# Shaping a nanobody against a glutaredoxin family protein

The target is a glutaredoxin family protein from Planctomycetota.

Target sequence: MKIRIYSRQGCHLCEHAIDLVQSFRDDSEVVDVDSDPELIAQYGHRVPVIEIDGQSVLEGRIDESNVRRVLAEH

Starting nanobody, numbered sequentially along its chain: QVQLQESGGGLVQAGGSLKLSCTASGLTSSIIYMGWFRQIARKKREFVASIWTEDGSTNYLDSVKGRFIISRDDAKNTLYLQMNSLKPEDTAVYYCAAVISYYAGGPLKMKAYWGQGTQVTVSS

Computed backbone of the complex, before any changes:
Amino acid sequence: MKIRIYSRQGCHLCEHAIDLVQSFRDDSEVVDVDSDPELIAQYGHRVPVIEIDGQSVLEGRIDESNVRRVLAEH
Amino acid sequence: QVQLQESGGGLVQAGGSLKLSCTASGLTSSIIYMGWFRQIARKKREFVASIWTEDGSTNYLDSVKGRFIISRDDAKNTLYLQMNSLKPEDTAVYYCAAVISYYAGGPLKMKAYWGQGTQVTVSS
């Protein structure tokens, strides 16, 4: 199971989502969209975005119950 | 059509300075992000600096931090990169990029645009 978190600099919701997901899976990857305009175009207004095995499962305001659920489903 | 045009490149001695400009034209919607990228010969294009328009937040490649300053002039739709204390390893083609948001009768959409590039050559 491969977990990615798309994030931007200065995004407080992103910081909370990263901390939350990494409390369950410390091997999750944080992808900084600031360094790639194509990623900004795809994710920049949606961040934070959580992908599991290349599939977007959660975005925006993310809470613990939703993270537990999506991790259990995969 | 949205177009980005860089200018200000050239040949400069190590330790010198250059100021790059990038002017956006053909805008029908809002720019949300602008950035500078560079292509060193035979390498992948790399991020140099960025600025977000909503809050003015900036980010820099670690190796240029403290030497390069990104800024923009909203009235002119122009992005700048002040490059100080230039080193031979800064030699590259510098590209401007912008991400523009627009409404297309549904959810908000975004598109990335690139300039043509301007050569910066730093000699010892």
């Amino acid at each position: 199971m491969k977990i990615r978190i798309y994030s931007r600099q200065g995004c407080h919701l992103c910081e909370h989502a990263i901390d939350l997901v990494q409390s369950f899976r410390d091997d999750s990857e944080v992808v900084d969209v600031d360094s790639d305009p194509e990623l900004i175009a795809q994710y920049g207004h949606r961040v934070p975005v959580i992908e599991i095995d290349g599939q977007s499962v959660l975005e925006g305001r993310i809470d613990e119950s939703n993270v537990r659920r999506v991790l259990a489903e995969h | 059509q949205v177009q980005l045009q860089e200018s200000g490149g050239g040949l400069v001695q190590a330790g010198g300075s250059l100021k790059l400009s990038c002017t956006a034209s053909g805008l029908t919607s809002s720019i949300i992000y602008m950035g500078w990228f560079r292509q060193i010969a035979r390498k992948k294009r790399e991020f140099v600096a960025s600025i977000w328009t909503e809050d003015g937040s900036t980010n820099y490649l670690d190796s240029v931090k403290g030497r390069f300053i990104i800024s923009r002039d909203d009235a002119k739709n122009t992005l700048y990169l002040q490059m100080n204390s230039l080193k031979p390893e800064d030699t590259a083609v510098y590209y401007c990029a912008a991400v523009i948001s627009y409404y297309a009768g549904g959810p908000l959409k975004m598109k990335a645009y690139w300039g043509q590039g301007t050569q910066v050559t730093v000699s010892s």

Every structure and outcome here comes from computational prediction, and none has been measured.

## Contacts from the CDR loops

The first design puts arginine in place of the binder's Tyr33 in CDR1 and tyrosine in place of its Asp55 in CDR2. Tyr33 hydrogen-bonds to the backbone of target Asp34 and rests against target Ile40, while Asp55 forms a salt bridge with target Arg8. The modelled complex appears far less stable than the starting one. No reliable pose emerges, perhaps because an aromatic contact and a charge pair disappear together.

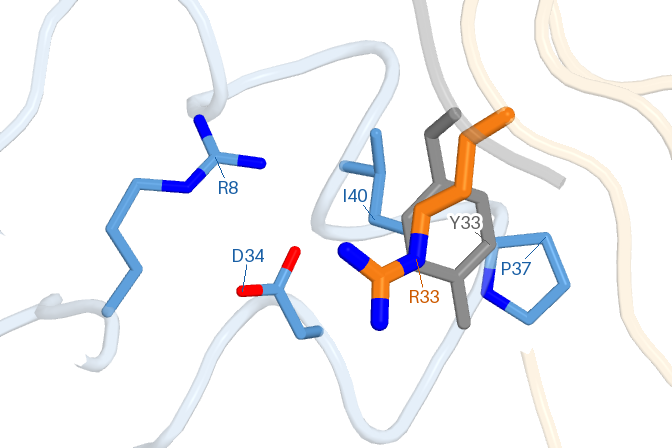
Arginine in place of binder Tyr33, near target Arg8, Asp34, Pro37 and Ile40, with the old side chain gray, the new one orange and the target blue. The close-ups each come from a single predicted structure, whose polar contacts are dashed; the discussion ignores those that don't recur across predictions.

Next come isoleucine in place of Val99 and tyrosine in place of Ala112, both in CDR3. Val99 sits against target Pro37, Ile40 and Ala41, and Ala112 against target Pro37 and Glu38. This binder is predicted to grip far less firmly than the start. It cannot be placed with confidence, and either larger side chain might crowd the target's helix.

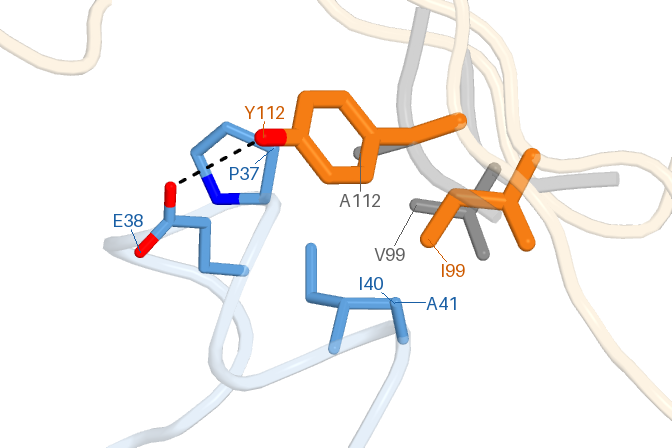
Isoleucine at binder position 99 and tyrosine at 112, beside target Pro37, Glu38, Ile40 and Ala41.

Another design tries glutamine in place of Ser57 in CDR2, which grazes target Arg8, and tyrosine in place of Met110 in CDR3, which lies on target Ala41 and His45. Its affinity is estimated to be higher than the start's, making it the current lead. Gln57 reaches target Gln9 and Gly10, and Tyr110 keeps methionine's partners. The binder's Asn59 also gains contact with target Gln9 and a hydrogen bond to target Asp34. Longer reach and a broad ring may both help.

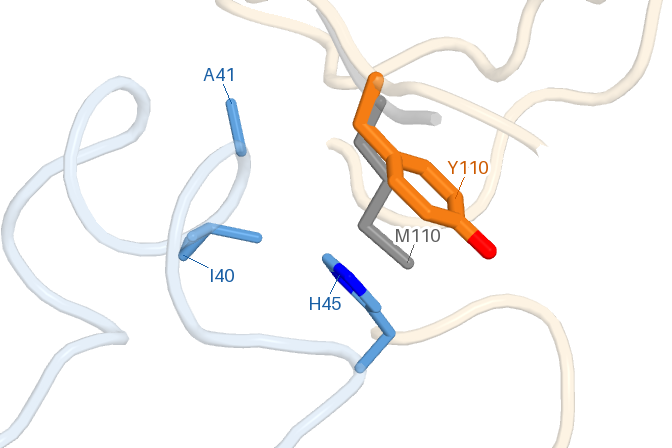
Tyrosine in place of binder Met110, with target Ile40, Ala41 and His45.

Now serine goes in place of Gln57, which covers target Gln9 and Gly10, and arginine in place of Tyr110, which meets target Ala41 and His45. The predicted complex looks less stable than the current lead. Ser57 hydrogen-bonds to target Arg8, and Arg110 keeps its neighbors while adding a hydrogen bond to target His45. These bonds apparently do not repay the loss of glutamine's reach, tyrosine's ring or both.

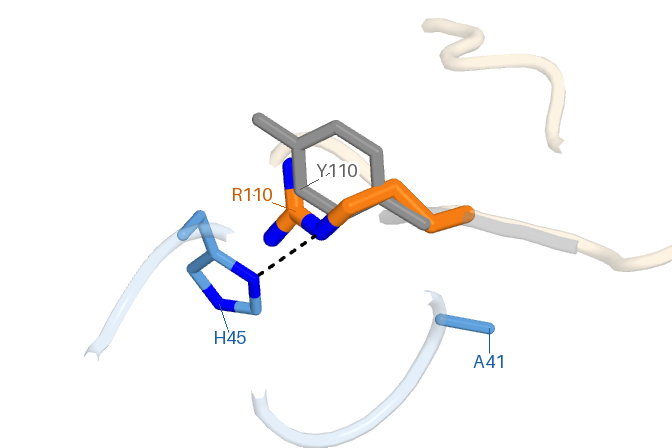
Arginine in place of binder Tyr110, next to target Ala41 and His45.

## Around target Asp34 and along CDR3

The next pair is glutamate in place of Trp52 in CDR2 and tyrosine in place of Ala112. Trp52 hydrogen-bonds to target Asp34 and lies across target Arg8, Ile40 and Gly44, while Ala112 touches target Pro37. The modelled grip is weaker than the lead's. Glu52 pairs with target Arg8, but the binder's Asp55 loses that salt bridge, and the new acid sits near target Asp34, where repulsion is likely. Tyr112 finds room on target Pro37, Glu38 and Ala41, which casts suspicion on Ile99 in the earlier pairing.

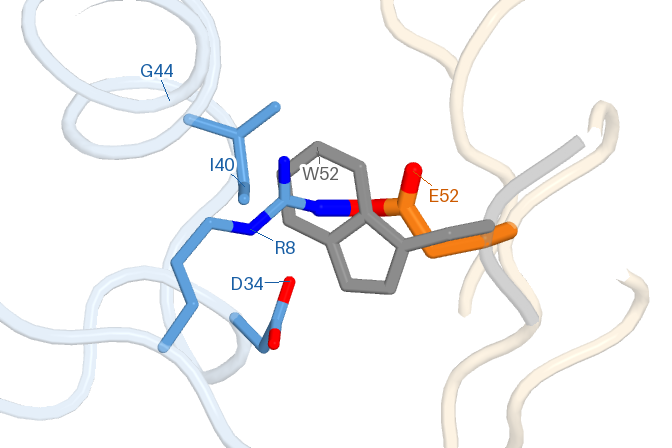
Glutamate in place of binder Trp52, among target Arg8, Asp34, Ile40 and Gly44.

Within CDR3, glycine goes in place of Pro107, which has no lasting target contact, and proline in place of Lys111, which only brushes target Ala41. Estimated affinity falls below the lead's. Neither new residue holds on to the target, and the binder's Gln57 slips off target Gly10. The contacts explain little, though both substitutions could alter the loop's shape.

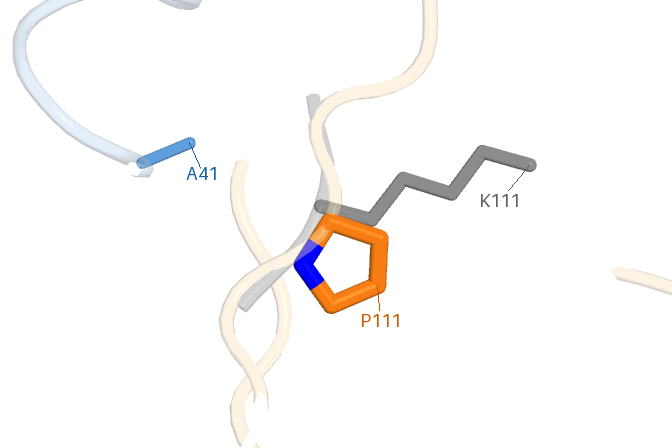
Proline in place of binder Lys111, near target Ala41.

Glycine in place of the noncontacting Pro107 returns, now with tryptophan in place of Tyr33, the residue lying on target Asp34 and Ile40. The modelled complex appears more stable, and this design becomes the current lead. Trp33 hydrogen-bonds to target Asp34 and covers target Pro37 and Ile40, while the binder's Ser50 gains its own hydrogen bond to that aspartate. An indole suits a spot where an acid borders nonpolar surface. Gly107 still makes no steady contact, so tryptophan is the likelier contributor, though it is not tested alone.

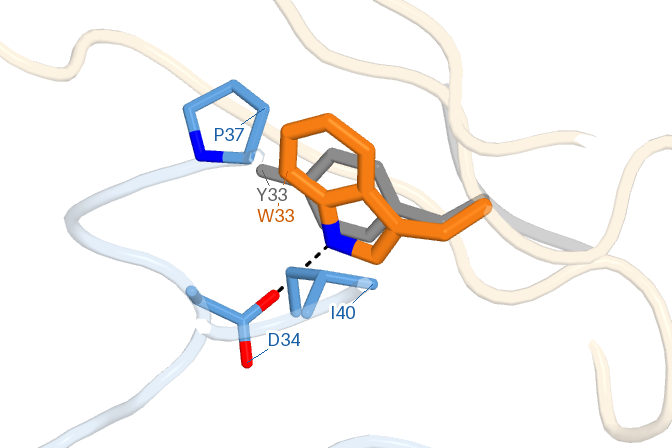
Tryptophan in place of binder Tyr33, against target Asp34, Pro37 and Ile40.

In CDR2, alanine goes in place of Asp55, the partner of target Arg8, and aspartate in place of Asn59, which now touches target Gln9 and hydrogen-bonds to target Asp32. The binder is predicted to hold far less firmly than the lead. Ala55 gives up the salt bridge, and Asp59 brings negative charge close to target Asp34. The binder's Trp33, Ser50 and Trp52 all lose their hydrogen bonds to that residue, suggesting the disturbance spreads through the site.

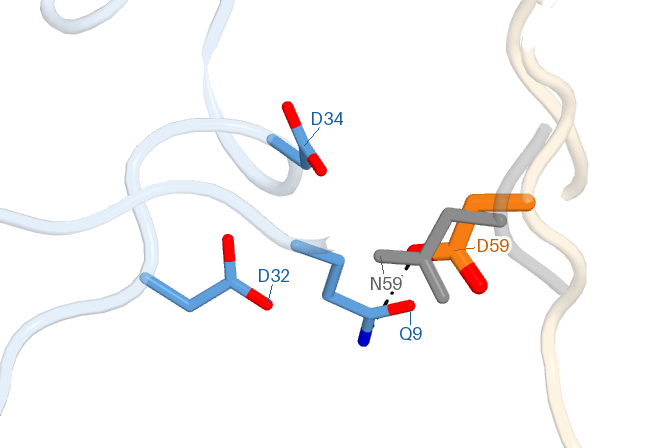
Aspartate in place of binder Asn59, with target Gln9, Asp32 and Asp34.

The following design has tyrosine in place of Trp52, which spans target Arg8, Asp34, Ile40 and Gly44, and serine in place of Ala112 on target Pro37. Its computed affinity is far below the lead's. Ser112 keeps its contact, but Tyr52 retains only target Arg8, and the binder's Trp33 and Ser50 also release target Asp34. Tryptophan's size and ring NH probably matter more here than aromatic character alone.

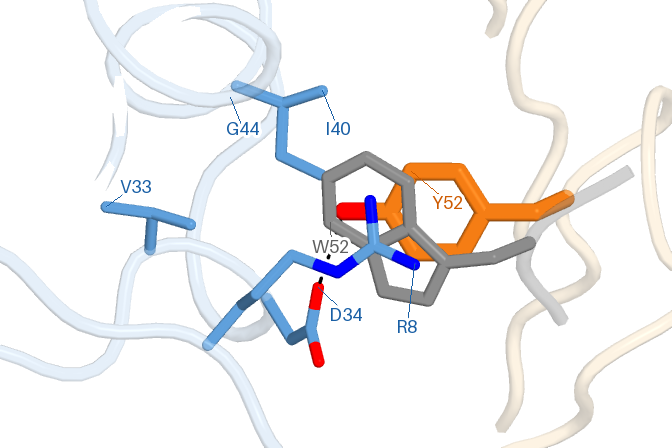
Tyrosine in place of binder Trp52, with target Arg8, Val33, Asp34, Ile40 and Gly44.

## The target's Pro37 helix and the CDR2 flank

Here valine goes in place of Ile32 in CDR1, which scarcely reaches target Ile40, and proline in place of Ala112, which rests on target Pro37. The predicted complex is more stable, so this design takes over as the current lead. Pro112 meets target Pro37 and Glu38, Val32 has no steady contact, and the binder's Trp52 extends to target Val33. Proline may stiffen the end of CDR3 while offering compact nonpolar surface, although valine could contribute indirectly.

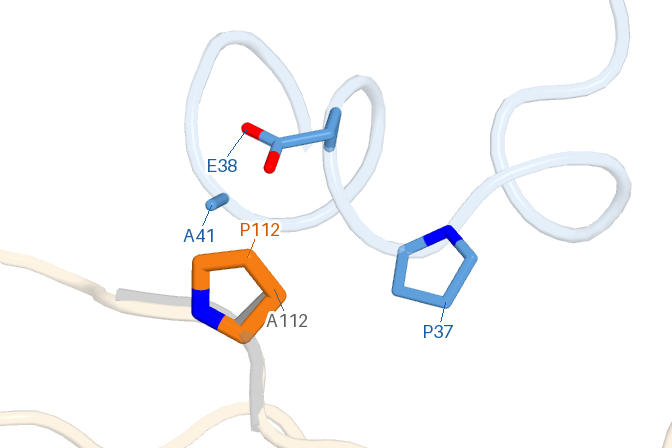
Proline in place of binder Ala112, beside target Pro37, Glu38 and Ala41.

Back in CDR2, arginine goes in place of Ser50, which hydrogen-bonds to target Asp34, and leucine in place of Asn59, which contacts target Gln9 and Asp32. The expected grip is far weaker than the lead's. Arg50 forms a salt bridge with target Asp34, but the binder's Asp55 loses its bridge to target Arg8. Leu59 stays on target Gln9 but cannot keep the hydrogen bond to target Asp32. Arginine's bulk may displace its neighbors despite the favorable charge.

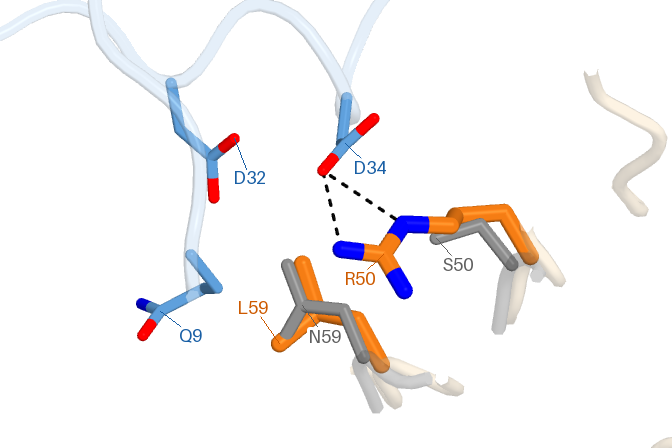
Arginine at binder position 50 and leucine at 59, near target Gln9, Asp32 and Asp34.

The next design carries lysine in place of Ala97, at the edge of target Pro37, and isoleucine in place of Val99, which nestles against target Pro37, Ile40 and Ala41. Affinity is estimated to be far lower than the lead's. No convincing pose is found, and a tight space at the base of CDR3 could disfavor either substitution.

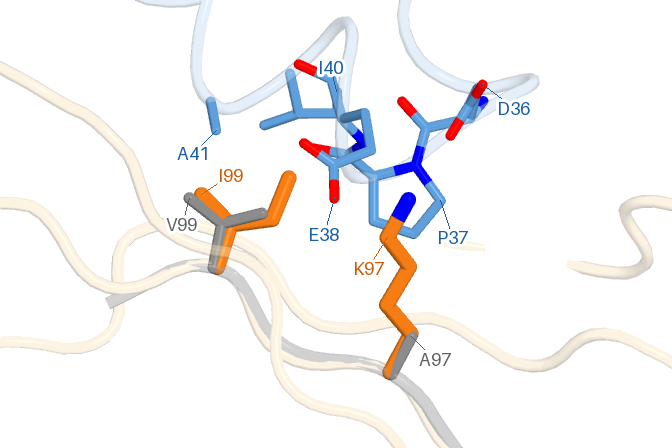
Lysine at binder position 97 and isoleucine at 99, overlaid on the lead's pose by target Asp36, Pro37, Glu38, Ile40 and Ala41.

Aspartate in place of Gln57, on target Gln9 and Gly10, comes with alanine in place of Pro112, on target Pro37 and Glu38. The modelled complex appears far less stable than the lead. Ala112 keeps both contacts, while Asp57 turns to a salt bridge with target Arg8, and the binder's Ser50 loses target Asp34. Another acid beside the binder's Asp55 may pull CDR2 out of position.

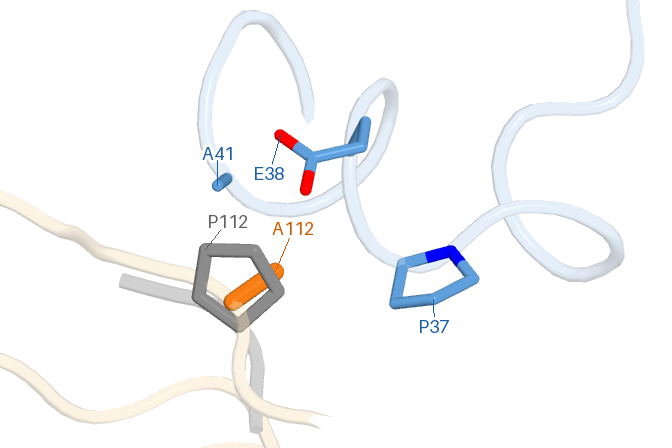
Alanine in place of binder Pro112, with target Pro37, Glu38 and Ala41.

## The interface center and its rim

This design uses isoleucine in place of Trp33 and lysine in place of Trp52, both of which hydrogen-bond to target Asp34 and lean on target Ile40. It is predicted to grip far less firmly than the lead. Its placement is uncertain, plausibly because neither replacement offers a flat surface with a rigidly held hydrogen-bond donor.

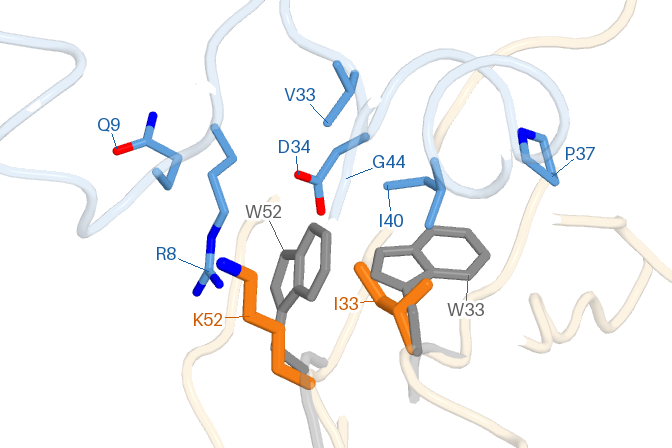
Isoleucine at binder position 33 and lysine at 52, overlaid on the lead's pose near target Arg8, Val33, Asp34, Pro37 and Ile40.

Asparagine in place of Asp55, which pairs with target Arg8, accompanies leucine in place of Val99, which touches target Pro37, Ile40 and Ala41. Estimated affinity is far below the lead's, with no dependable pose. The lost charge may matter, and so may the extra bulk: every enlargement of Val99 has ended this way, though always alongside another substitution.

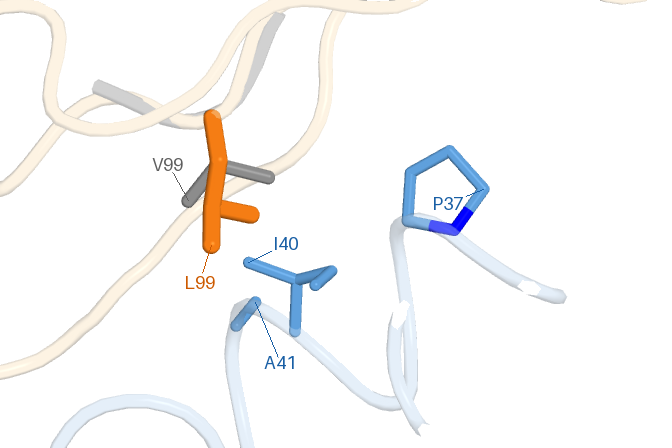
Leucine in place of binder Val99, overlaid on the lead's pose with target Pro37, Ile40 and Ala41.

Threonine then goes in place of Asp55, again the partner of target Arg8, with phenylalanine in place of Tyr110 on target Ala41 and His45. The computed complex looks less stable than the lead. Phe110 preserves its contacts, whereas Thr55 makes no lasting ones, and the binder's Trp52 and Gln57 lose some packing. The missing salt bridge seems the likelier cause.

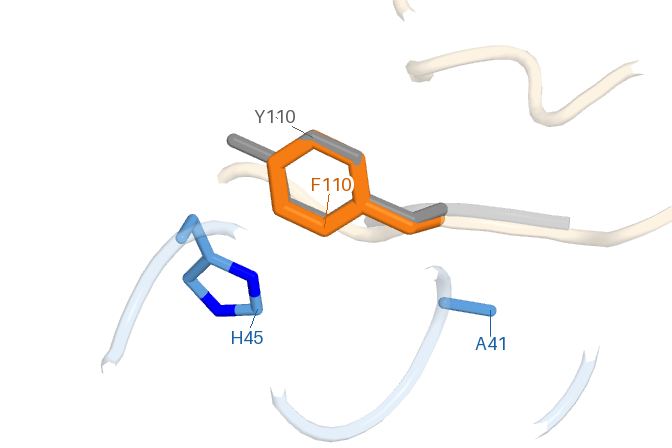
Phenylalanine in place of binder Tyr110, against target Ala41 and His45.

Serine in place of Gln57, which lies on target Gln9 and Gly10, is now combined with alanine in place of Pro112, which lies on target Pro37 and Glu38. The predicted grip is weaker than the lead's. Ser57 hydrogen-bonds to target Arg8, and Ala112 touches only target Pro37, so lost coverage may explain the drop. The earlier design with Asp57 differs only at that position and falls further, suggesting that aspartate suits it less than serine does.

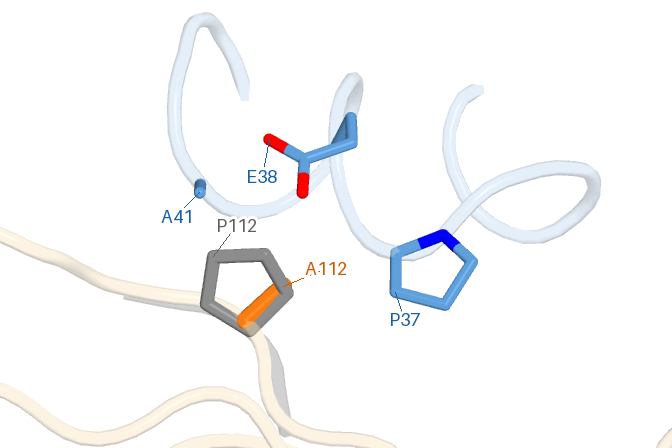
Alanine in place of binder Pro112, near target Pro37, Glu38 and Ala41.

## The whole interface

The best design overall carries Val32, Trp33, Gln57, Gly107, Tyr110 and Pro112. It is predicted to bind far better than the start, with moderate confidence in the modelled interface.

Its sequence: QVQLQESGGGLVQAGGSLKLSCTASGLTSSIVWMGWFRQIARKKREFVASIWTEDGQTNYLDSVKGRFIISRDDAKNTLYLQMNSLKPEDTAVYYCAAVISYYAGGGLKYKPYWGQGTQVTVSS

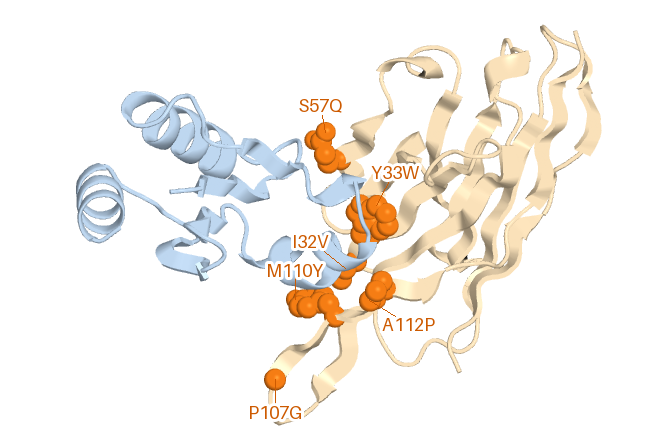
The final complex, with the target pale blue, the binder pale orange and side chains that differ from the start as orange spheres.

The predictions favor surrounding target Asp34 with neutral hydrogen-bond donors: tryptophans at binder positions 33 and 52, which also cover target Ile40, and a small serine at 50. Alongside them, the binder benefits from Asp55 facing target Arg8, Gln57 reaching target Gln9 and Gly10, and Asn59 bonding to target Asp32.

Against the target's helical surface, they favor compact Val99 and Pro112 around target Pro37, supported by the binder's framework Phe37 and Trp114, and an aromatic ring at binder position 110 over target Ala41 and His45.

Since substitutions come in pairs, individual effects remain inferences. Still, the predictions argue against adding acids at binder positions 52, 57 or 59, removing the charge at 55, replacing either interface tryptophan in the CDRs, or enlarging 50, 97 or 99. A new salt bridge is a poor trade when it costs the packing and hydrogen bonds already in place.